Side-chain changes in a nanobody against ribonuclease VapC

The target was ribonuclease VapC from Cyanobacteriota: MRVLIDTNVVLDFLQEREPFVEDAARLFERIDAGEIEGFIAATTITNIYYIVRKAAGVEASEEAISQILSDLQICAVDRAILEQAVILKFRDFEDAVQYACAIAYGVDAIVTRDLSGFTSAAIPVKSPRELIGLL

The starting nanobody was: QWQLVESGGGLVQAGGSLRLSCTASGFSLRFYRTGWYRQTAGNEREWVAFIRRSGSTEYADSVKGRFTISRDNAKNTVYLQMNSLKPEDTAVYYCAAENPYVDGIVHWGQGTPVTVSS

Folding the sequences together gives this model.
């Protein structure tokens, strides 16, 4: 199963954000086991870098990025992805970029804790708990 | 519940060896910097050894060359092999799993006592 992981789900895991961390941790355990192939948009990388830098400094940010590159597939964000994201007219532009990546890389689902950001999606949108329940 | 449980402590003669184990339940140690601290009565806990996610290790100067930290991801367990033990190694040993991506999150074990007799 190939899934695009929303930036917030990655942060829930890395930073143990309650009440979401347990479900996010189970998702990442299934990725580590090879049961799920996890994808993130390249813009998720830059967002995580600056969020972790603010919380714990530069060394922590570099370690977080290294972990992500080891564990996940990265969707390139080129002109075509950005043009598609603009056309989608999502309320949140970052969500539009993530959705455009999900379509371009042919993932089976998007994993997010806030399904409302993806209500017009043409592919399944699941919470971490819902996705684990399909396995 | 997320837990760390230490084992392997006890009484040993100076020059002897012990192997401490710390097993996690409810979470995977491979995603954390894990390590050992120790505490004598009336003193603050002092760090002893760490193993990073990458597998790289660091040791306090007082234990370098005598102690070895290792990890078995399949058993969700971190180990401290303690050789050439000295009476000053007598302490309660605590396992810790540290989240490097947000300040102030450290998961502690309950501790396992080690006594080194002369």
């Amino acid at each position: 199963m190939r899934v695009l992981i929303d930036t917030n789900v990655v942060l829930d895991f890395l930073q143990e954000r309650e009440p979401f961390v347990e479900d996010a941790a189970r998702l990442f355990e299934r990725i580590d086991a090879g049961e799920i192939e996890g994808f993130i948009a390249a813009t998720t990388i830059t967002n995580i870098y600056y969020i972790v830098r603010k919380a714990a400094g530069v060394e922590a940010s570099e370690e977080a990025i290294s972990q992500i590159l080891s564990d996940l597939q990265i969707c390139a964000v080129d002109r075509a992805i950005l043009e598609q994201a603009v056309i989608l007219k999502f309320r949140d532009f970052e969500d539009a970029v993530q959705y455009a990546c999900a379509i371009a890389y042919g993932v089976d689902a998007i994993v997010t804790r806030d399904l409302s950001g993806f209500t017009s999606a043409a592919i399944p949108v699941k919470s971490p708990r819902e996705l684990i329940g399909l396995l | 519940q997320w837990q760390l449980v230490e084992s392997g402590g006890g009484l040993v003669q100076a020059g002897g060896s012990l192997r401490l184990s710390c097993t996690a339940s409810g979470f995977s140690l491979r995603f954390y910097r894990t390590g050992w601290y120790r505490q004598t009565a009336g003193n603050e806990r002092e760090w002893v050894a760490f193993i990073r996610r990458s597998g790289s290790t660091e040791y306090a100067d007082s234990v370098k060359g005598r102690f070895t930290i290792s990890r078995d991801n399949a058993k969700n367990t971190v180990y401290l092999q303690m050789n050439s033990l000295k009476p000053e190694d007598t302490a309660v040993y605590y396992c810790a799993a540290e989240n490097p991506y947000v300040d102030g999150i450290v998961h502690w074990g309950q501790g396992t006592p080690v006594t080194v007799s002369s």

The site was mostly helical, mixing hydrophobic target residues (Phe13, Leu14, Val52) with polar and acidic ones (Asp32, Glu63, Gln67 and, in a loop, Glu16). Numbering is sequential along each chain and follows no antibody scheme. All structures and binding outcomes here were computed, and none was measured. Each variant altered one binder residue in the working design, meaning the best design up to that point.

1. The change p.Arg53Thr replaced a CDR2 arginine that lay against target Gln67 and hydrogen-bonded to it. With it, the predicted association seemed to improve, and the change was kept. Thr53 hydrogen-bonded to target Glu63 instead, while binder Tyr101 lost its bond to Gln67. A short polar side chain may have fitted this helix face better.

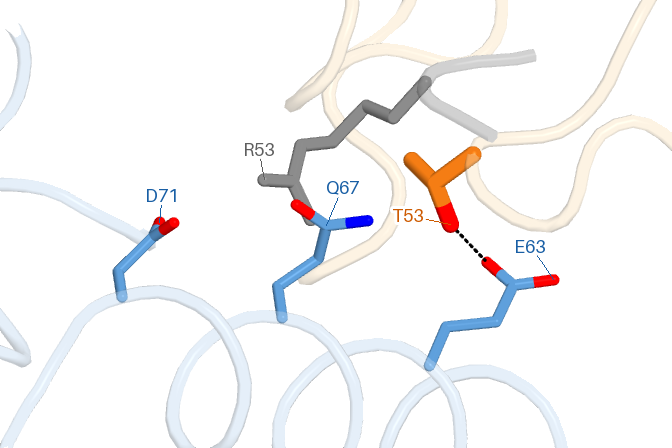
Binder p.Arg53Thr, with the old side chain gray, the new one orange, and target Glu63, Gln67 and Asp71 blue. Each close-up shows one of several predicted models, with close polar atoms joined by dashes; only those that persist from model to model count as bonds in the text.

2. In CDR1, p.Phe31Leu removed a ring that rested on target Phe13 and Gln67. Afterward, the binder was predicted to hold on more loosely than the working design. Leucine reached the same residues, but probably offered them less packing surface.

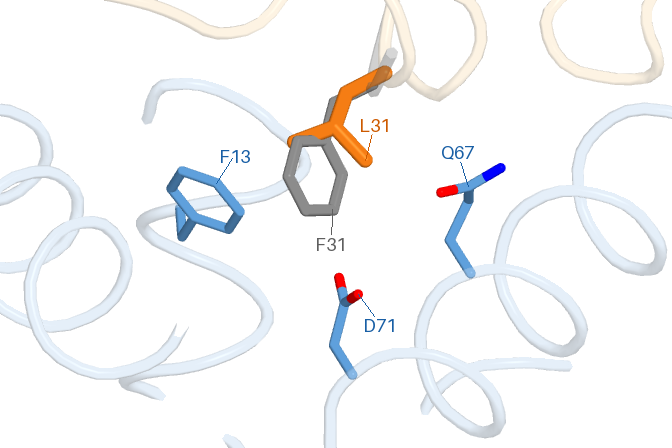
Binder p.Phe31Leu with target Phe13, Gln67 and Asp71.

3. In CDR3, p.Asp103Arg reversed the charge of a residue that only grazed target Ala55 and Ala56. The takeaway was that predicted binding deteriorated. No reliable pose emerged, so contacts could not explain the result.

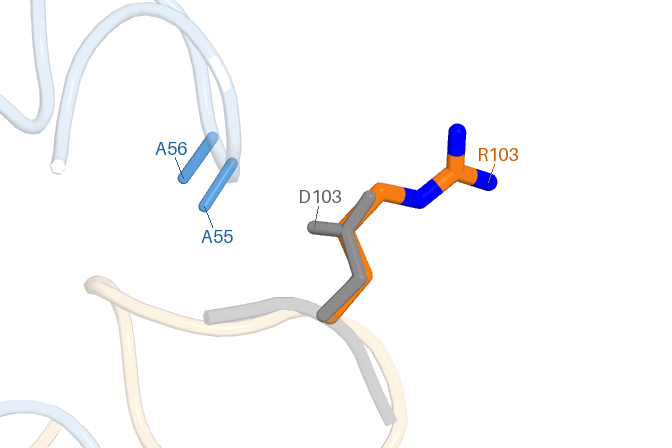
Binder p.Asp103Arg with target Ala55 and Ala56.

4. The change p.His107Glu replaced a CDR3 histidine that leaned on target Glu16 and hydrogen-bonded to it. With it, the binder likely ranked far below the working design in predicted binding. Its placement was uncertain, but repulsion between neighboring carboxylates was a plausible cause.

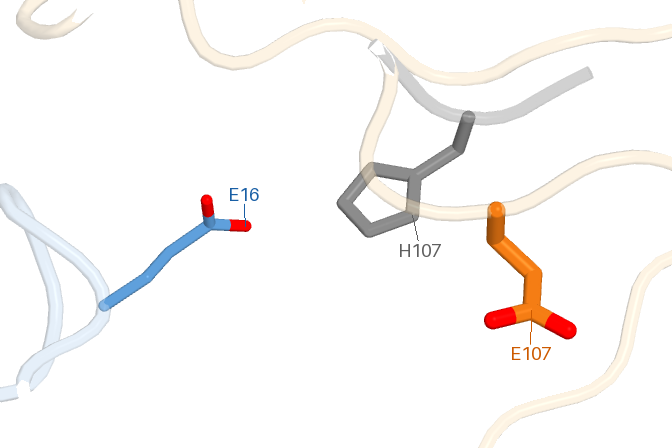
Binder p.His107Glu with target Glu16.

5. The change p.Asp103Pro revisited the aspartate at the fringe of target Ala55 and Ala56. All told, this variant was predicted to bind more strongly, and it became the working design. Pro103 settled against Ala55. Its compact nonpolar ring probably suited that methyl group and may also have stiffened CDR3.

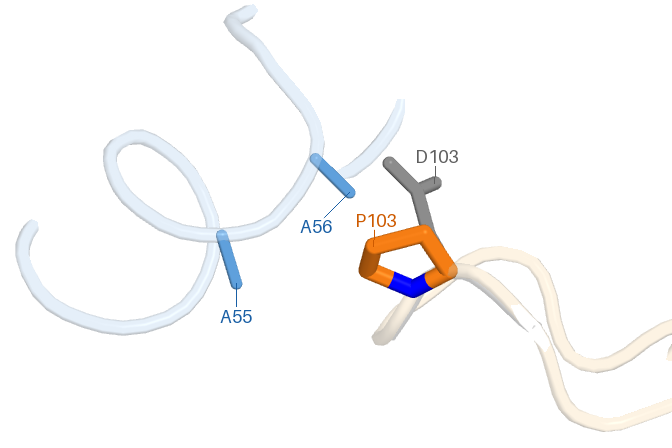
Binder p.Asp103Pro with target Ala55 and Ala56.

6. In CDR3, p.Tyr101Asp replaced a tyrosine nestled among target Leu14, Val52, Glu63 and Ala64, its backbone hydrogen-bonded to Gln15. The variant's computed affinity probably sank far below that of the working design. No dependable pose was found. Aspartate presumably left the ring's space unfilled and brought negative charge near Glu63.

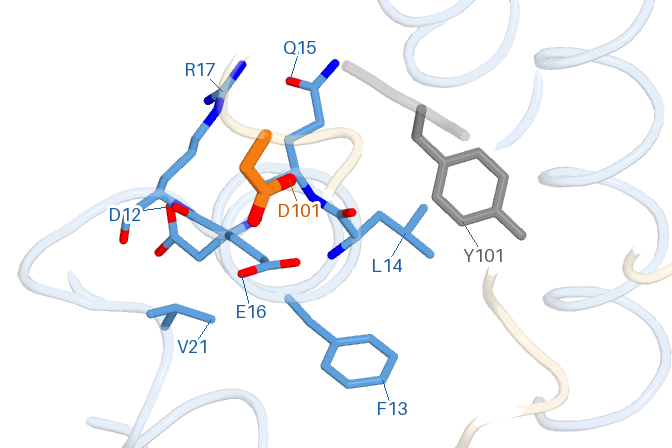
Binder p.Tyr101Asp laid onto the earlier design's pose, with target Leu14, Gln15 and Glu16.

7. The change p.Thr53Tyr enlarged the CDR2 residue that hydrogen-bonded to target Glu63. With it, the modelled association seemed to deteriorate. Tyr53 lay against target Gln67 and hydrogen-bonded to Ser70. Elsewhere, binder Arg52 gained a salt bridge to target Glu63, and binder Pro103 reached target Ala56. These gains did not explain the decline, though the ring may have been awkward to accommodate.

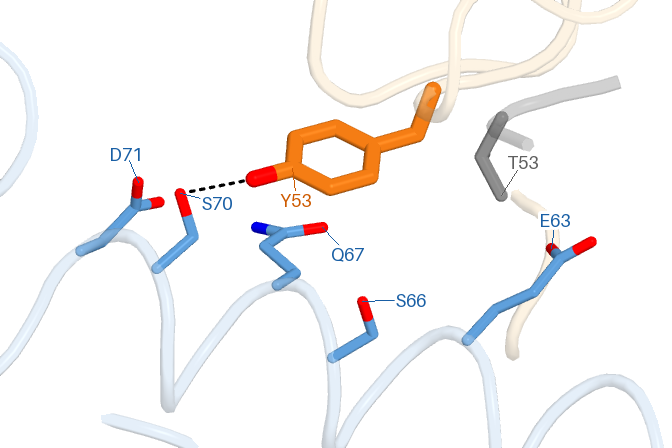
Binder p.Thr53Tyr with target Glu63, Gln67 and Ser70.

8. The change p.Tyr101Arg put a positive charge in place of the ring that contacted target Leu14, Val52, Glu63 and Ala64. Afterward, the binder was expected to hold on far more loosely than the working design. It could not be placed with confidence. Any attraction to Glu63 apparently failed to make up for lost aromatic packing.

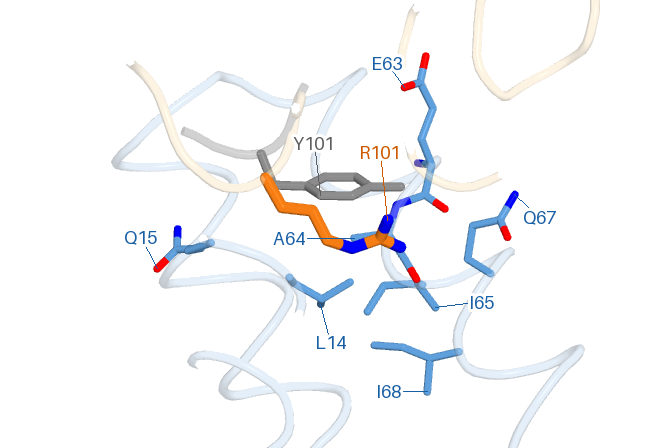
Binder p.Tyr101Arg laid onto the earlier design's pose, with target Leu14, Glu63 and Ala64.

9. In CDR1, p.Arg30Ile removed an arginine that formed salt bridges with target Asp32 and Asp71 and a hydrogen bond with Gln67. The upshot was that predicted binding deteriorated sharply. Ile30 merely brushed Gln67, and binder Arg52 lost a salt bridge to target Glu59. The aspartates probably needed both the reach and the charge of arginine.

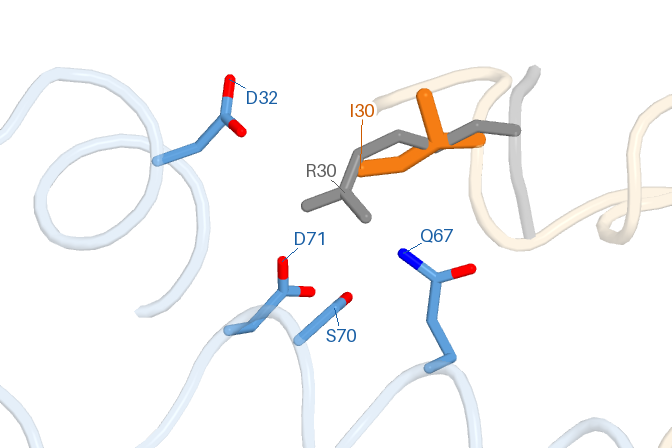
Binder p.Arg30Ile with target Asp32, Gln67 and Asp71.

10. In CDR3, p.Asn99Met replaced an amide that hydrogen-bonded to target Glu16 and the backbone of Leu14. With it, the binder likely ranked far below the working design in computed affinity. No trustworthy pose emerged, but methionine's side chain cannot donate hydrogen bonds, which may account for the drop.

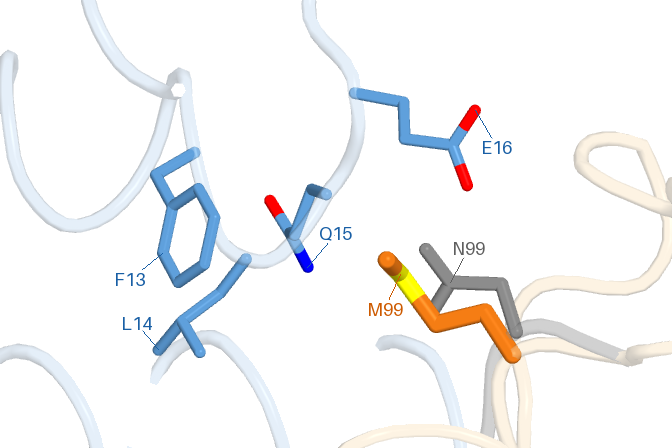
Binder p.Asn99Met laid onto the earlier design's pose, with target Leu14 and Glu16.

11. In CDR1, p.Tyr32Ile replaced a tyrosine that both pressed against target Glu16 and hydrogen-bonded to it. All told, the variant was predicted to bind far more weakly. Its pose was unresolved. Losing the hydroxyl and the flat ring together presumably left Glu16 poorly matched.

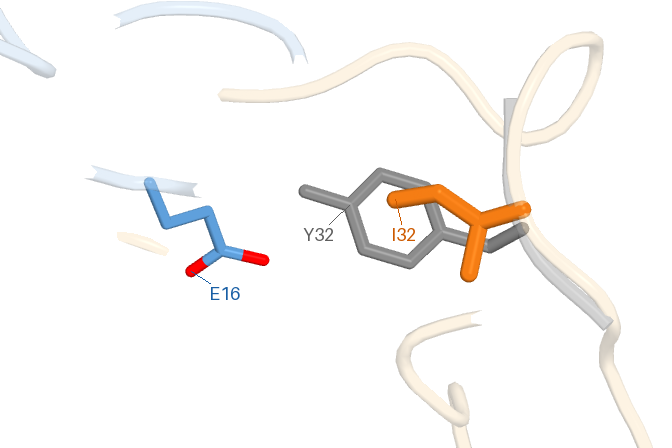
Binder p.Tyr32Ile laid onto the earlier design's pose, with target Glu16.

12. The change p.Phe31Trp enlarged the CDR1 ring that sat on target Phe13 and Gln67. The variant's predicted affinity probably rose above that of the working design, and the change was carried forward. Trp31 kept those contacts and added target Leu14, Phe28 and Ile68. The broader indole seemed to fill this hydrophobic patch more completely, consistent with leucine's poorer showing.

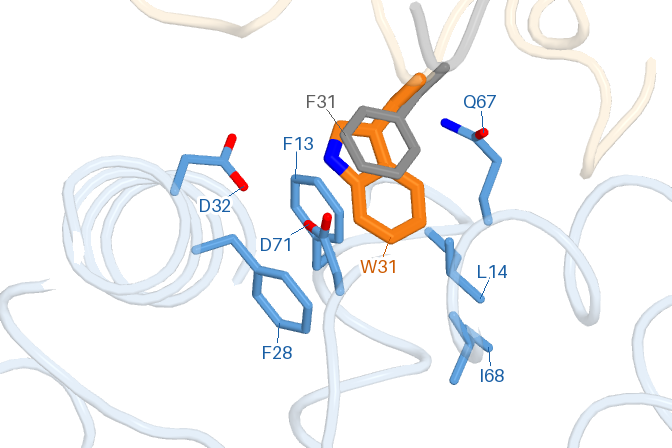
Binder p.Phe31Trp with target Phe13, Leu14, Phe28, Gln67 and Ile68.

13. The change p.Asn99Gln added a methylene to the residue that bonded to target Glu16 and the Leu14 backbone. With it, the predicted association seemed to weaken. Gln99 kept the backbone bond but lost the one to Glu16, suggesting that the amide's reach mattered as well as its chemistry.

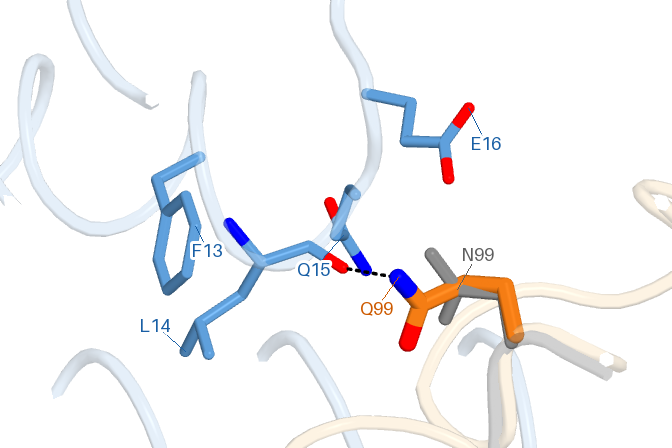
Binder p.Asn99Gln with target Leu14 and Glu16.

14. The change p.Tyr101Met substituted a flexible nonpolar chain for the ring lying among target Leu14, Val52, Glu63 and Ala64. Afterward, the binder's predicted hold was far looser than the working design's. No convincing pose was obtained. Hydrophobicity alone was apparently no substitute for tyrosine's size and shape.

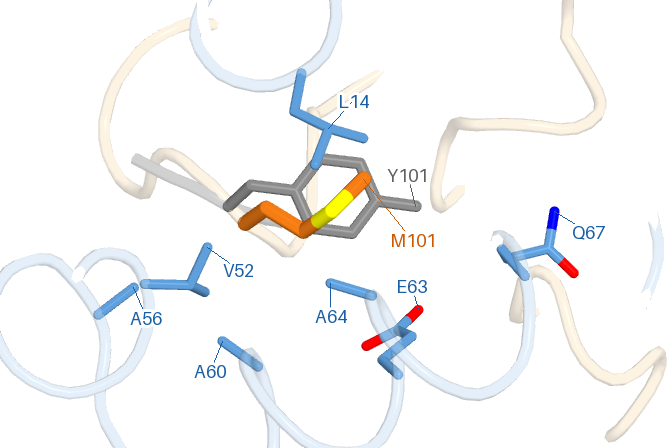
Binder p.Tyr101Met laid onto the earlier design's pose, with target Leu14, Val52, Glu63 and Ala64.

15. The change p.Thr53Trp replaced the threonine that hydrogen-bonded to target Glu63 and by then also touched Gln67. The takeaway was that modelled binding deteriorated. Trp53 still bonded to Glu63 and spread over target Glu63, Ser66 and Gln67, so the contacts offered no clear explanation. Taken with arginine and tyrosine, it suggested that bulk carried a cost here.

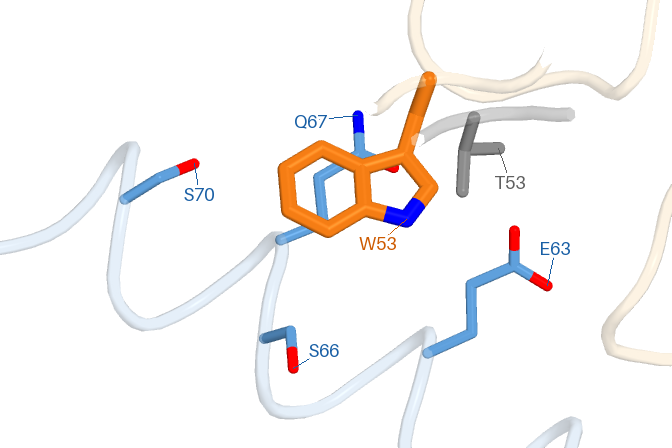
Binder p.Thr53Trp with target Glu63, Ser66 and Gln67.

16. The change p.Tyr32Asn put a small amide in place of the tyrosine that lay against and bonded to target Glu16. With it, the binder likely ranked below the working design in predicted binding. Asn32 scarcely reached Glu16, and the salt bridge from binder Arg52 to target Glu59 disappeared. Asparagine was probably too short, although its polarity may explain why it cost less than isoleucine.

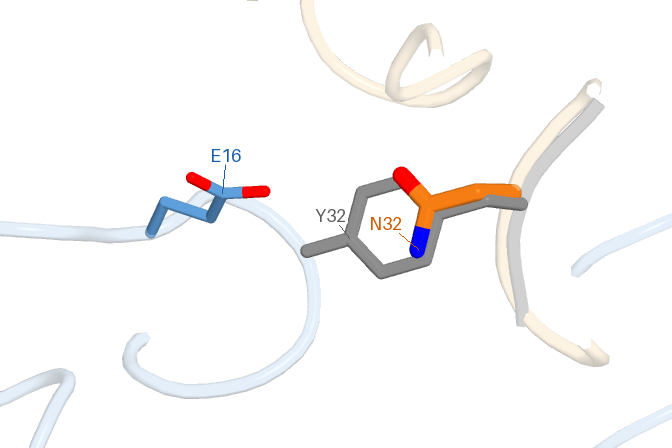
Binder p.Tyr32Asn with target Glu16.

17. In CDR2, p.Arg52His replaced the arginine that formed a salt bridge with target Glu59. All told, the variant was predicted to bind about the same, and the working design kept arginine. His52 made no consistent contact with the target, so the bridge probably contributed little.

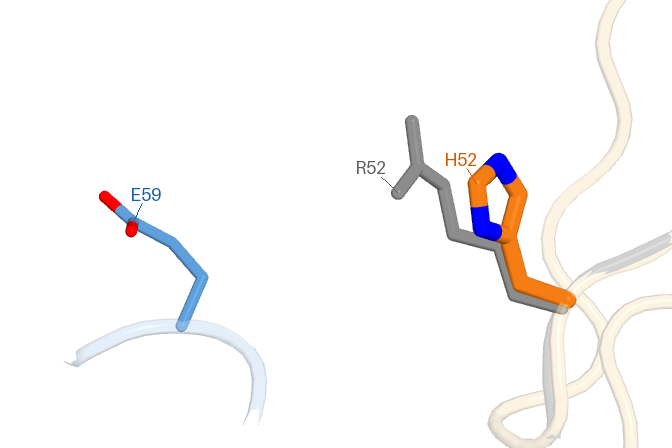
Binder p.Arg52His with target Glu59.

The best design was variant 12, which combined p.Arg53Thr, p.Asp103Pro and p.Phe31Trp. It was predicted to bind far better than the start, with moderate confidence in the modelled interface.

Its sequence was: QWQLVESGGGLVQAGGSLRLSCTASGFSLRWYRTGWYRQTAGNEREWVAFIRTSGSTEYADSVKGRFTISRDNAKNTVYLQMNSLKPEDTAVYYCAAENPYVPGIVHWGQGTPVTVSS

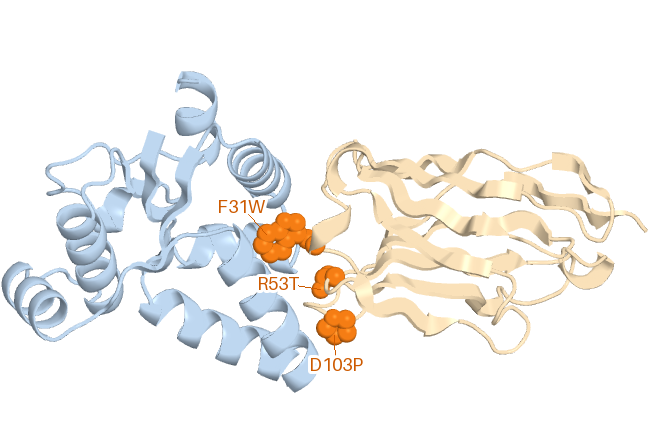
The whole final complex, with the target pale blue, the binder pale orange and the side chains that differ from the start as orange spheres.

Overall, the predictions favored aromatic side chains over the target's hydrophobic patches. Tryptophan did best at binder position 31, facing target Phe13, Leu14, Phe28 and Ile68. Tyrosine at binder position 101, against target Leu14, Val52 and Ala64, far outranked acidic, basic and flexible nonpolar replacements.

They also favored well-placed partners for the target's acidic residues: binder Arg30 for target Asp32 and Asp71, and the hydrogen-bonding binder residues Tyr32, Asn99 and His107 around target Glu16. Binder Arg52 appeared dispensable despite its salt bridge. Compact residues did best at binder positions 53 (threonine) and 103 (proline).

The changes to avoid, by these predictions, were long or bulky side chains at binder positions 53 and 103, loss of the ring at 31, 32 or 101, and a nonpolar residue at 30. Around target Glu16, an acid or a nonpolar side chain cost the most, and even a polar one of a different length fell short.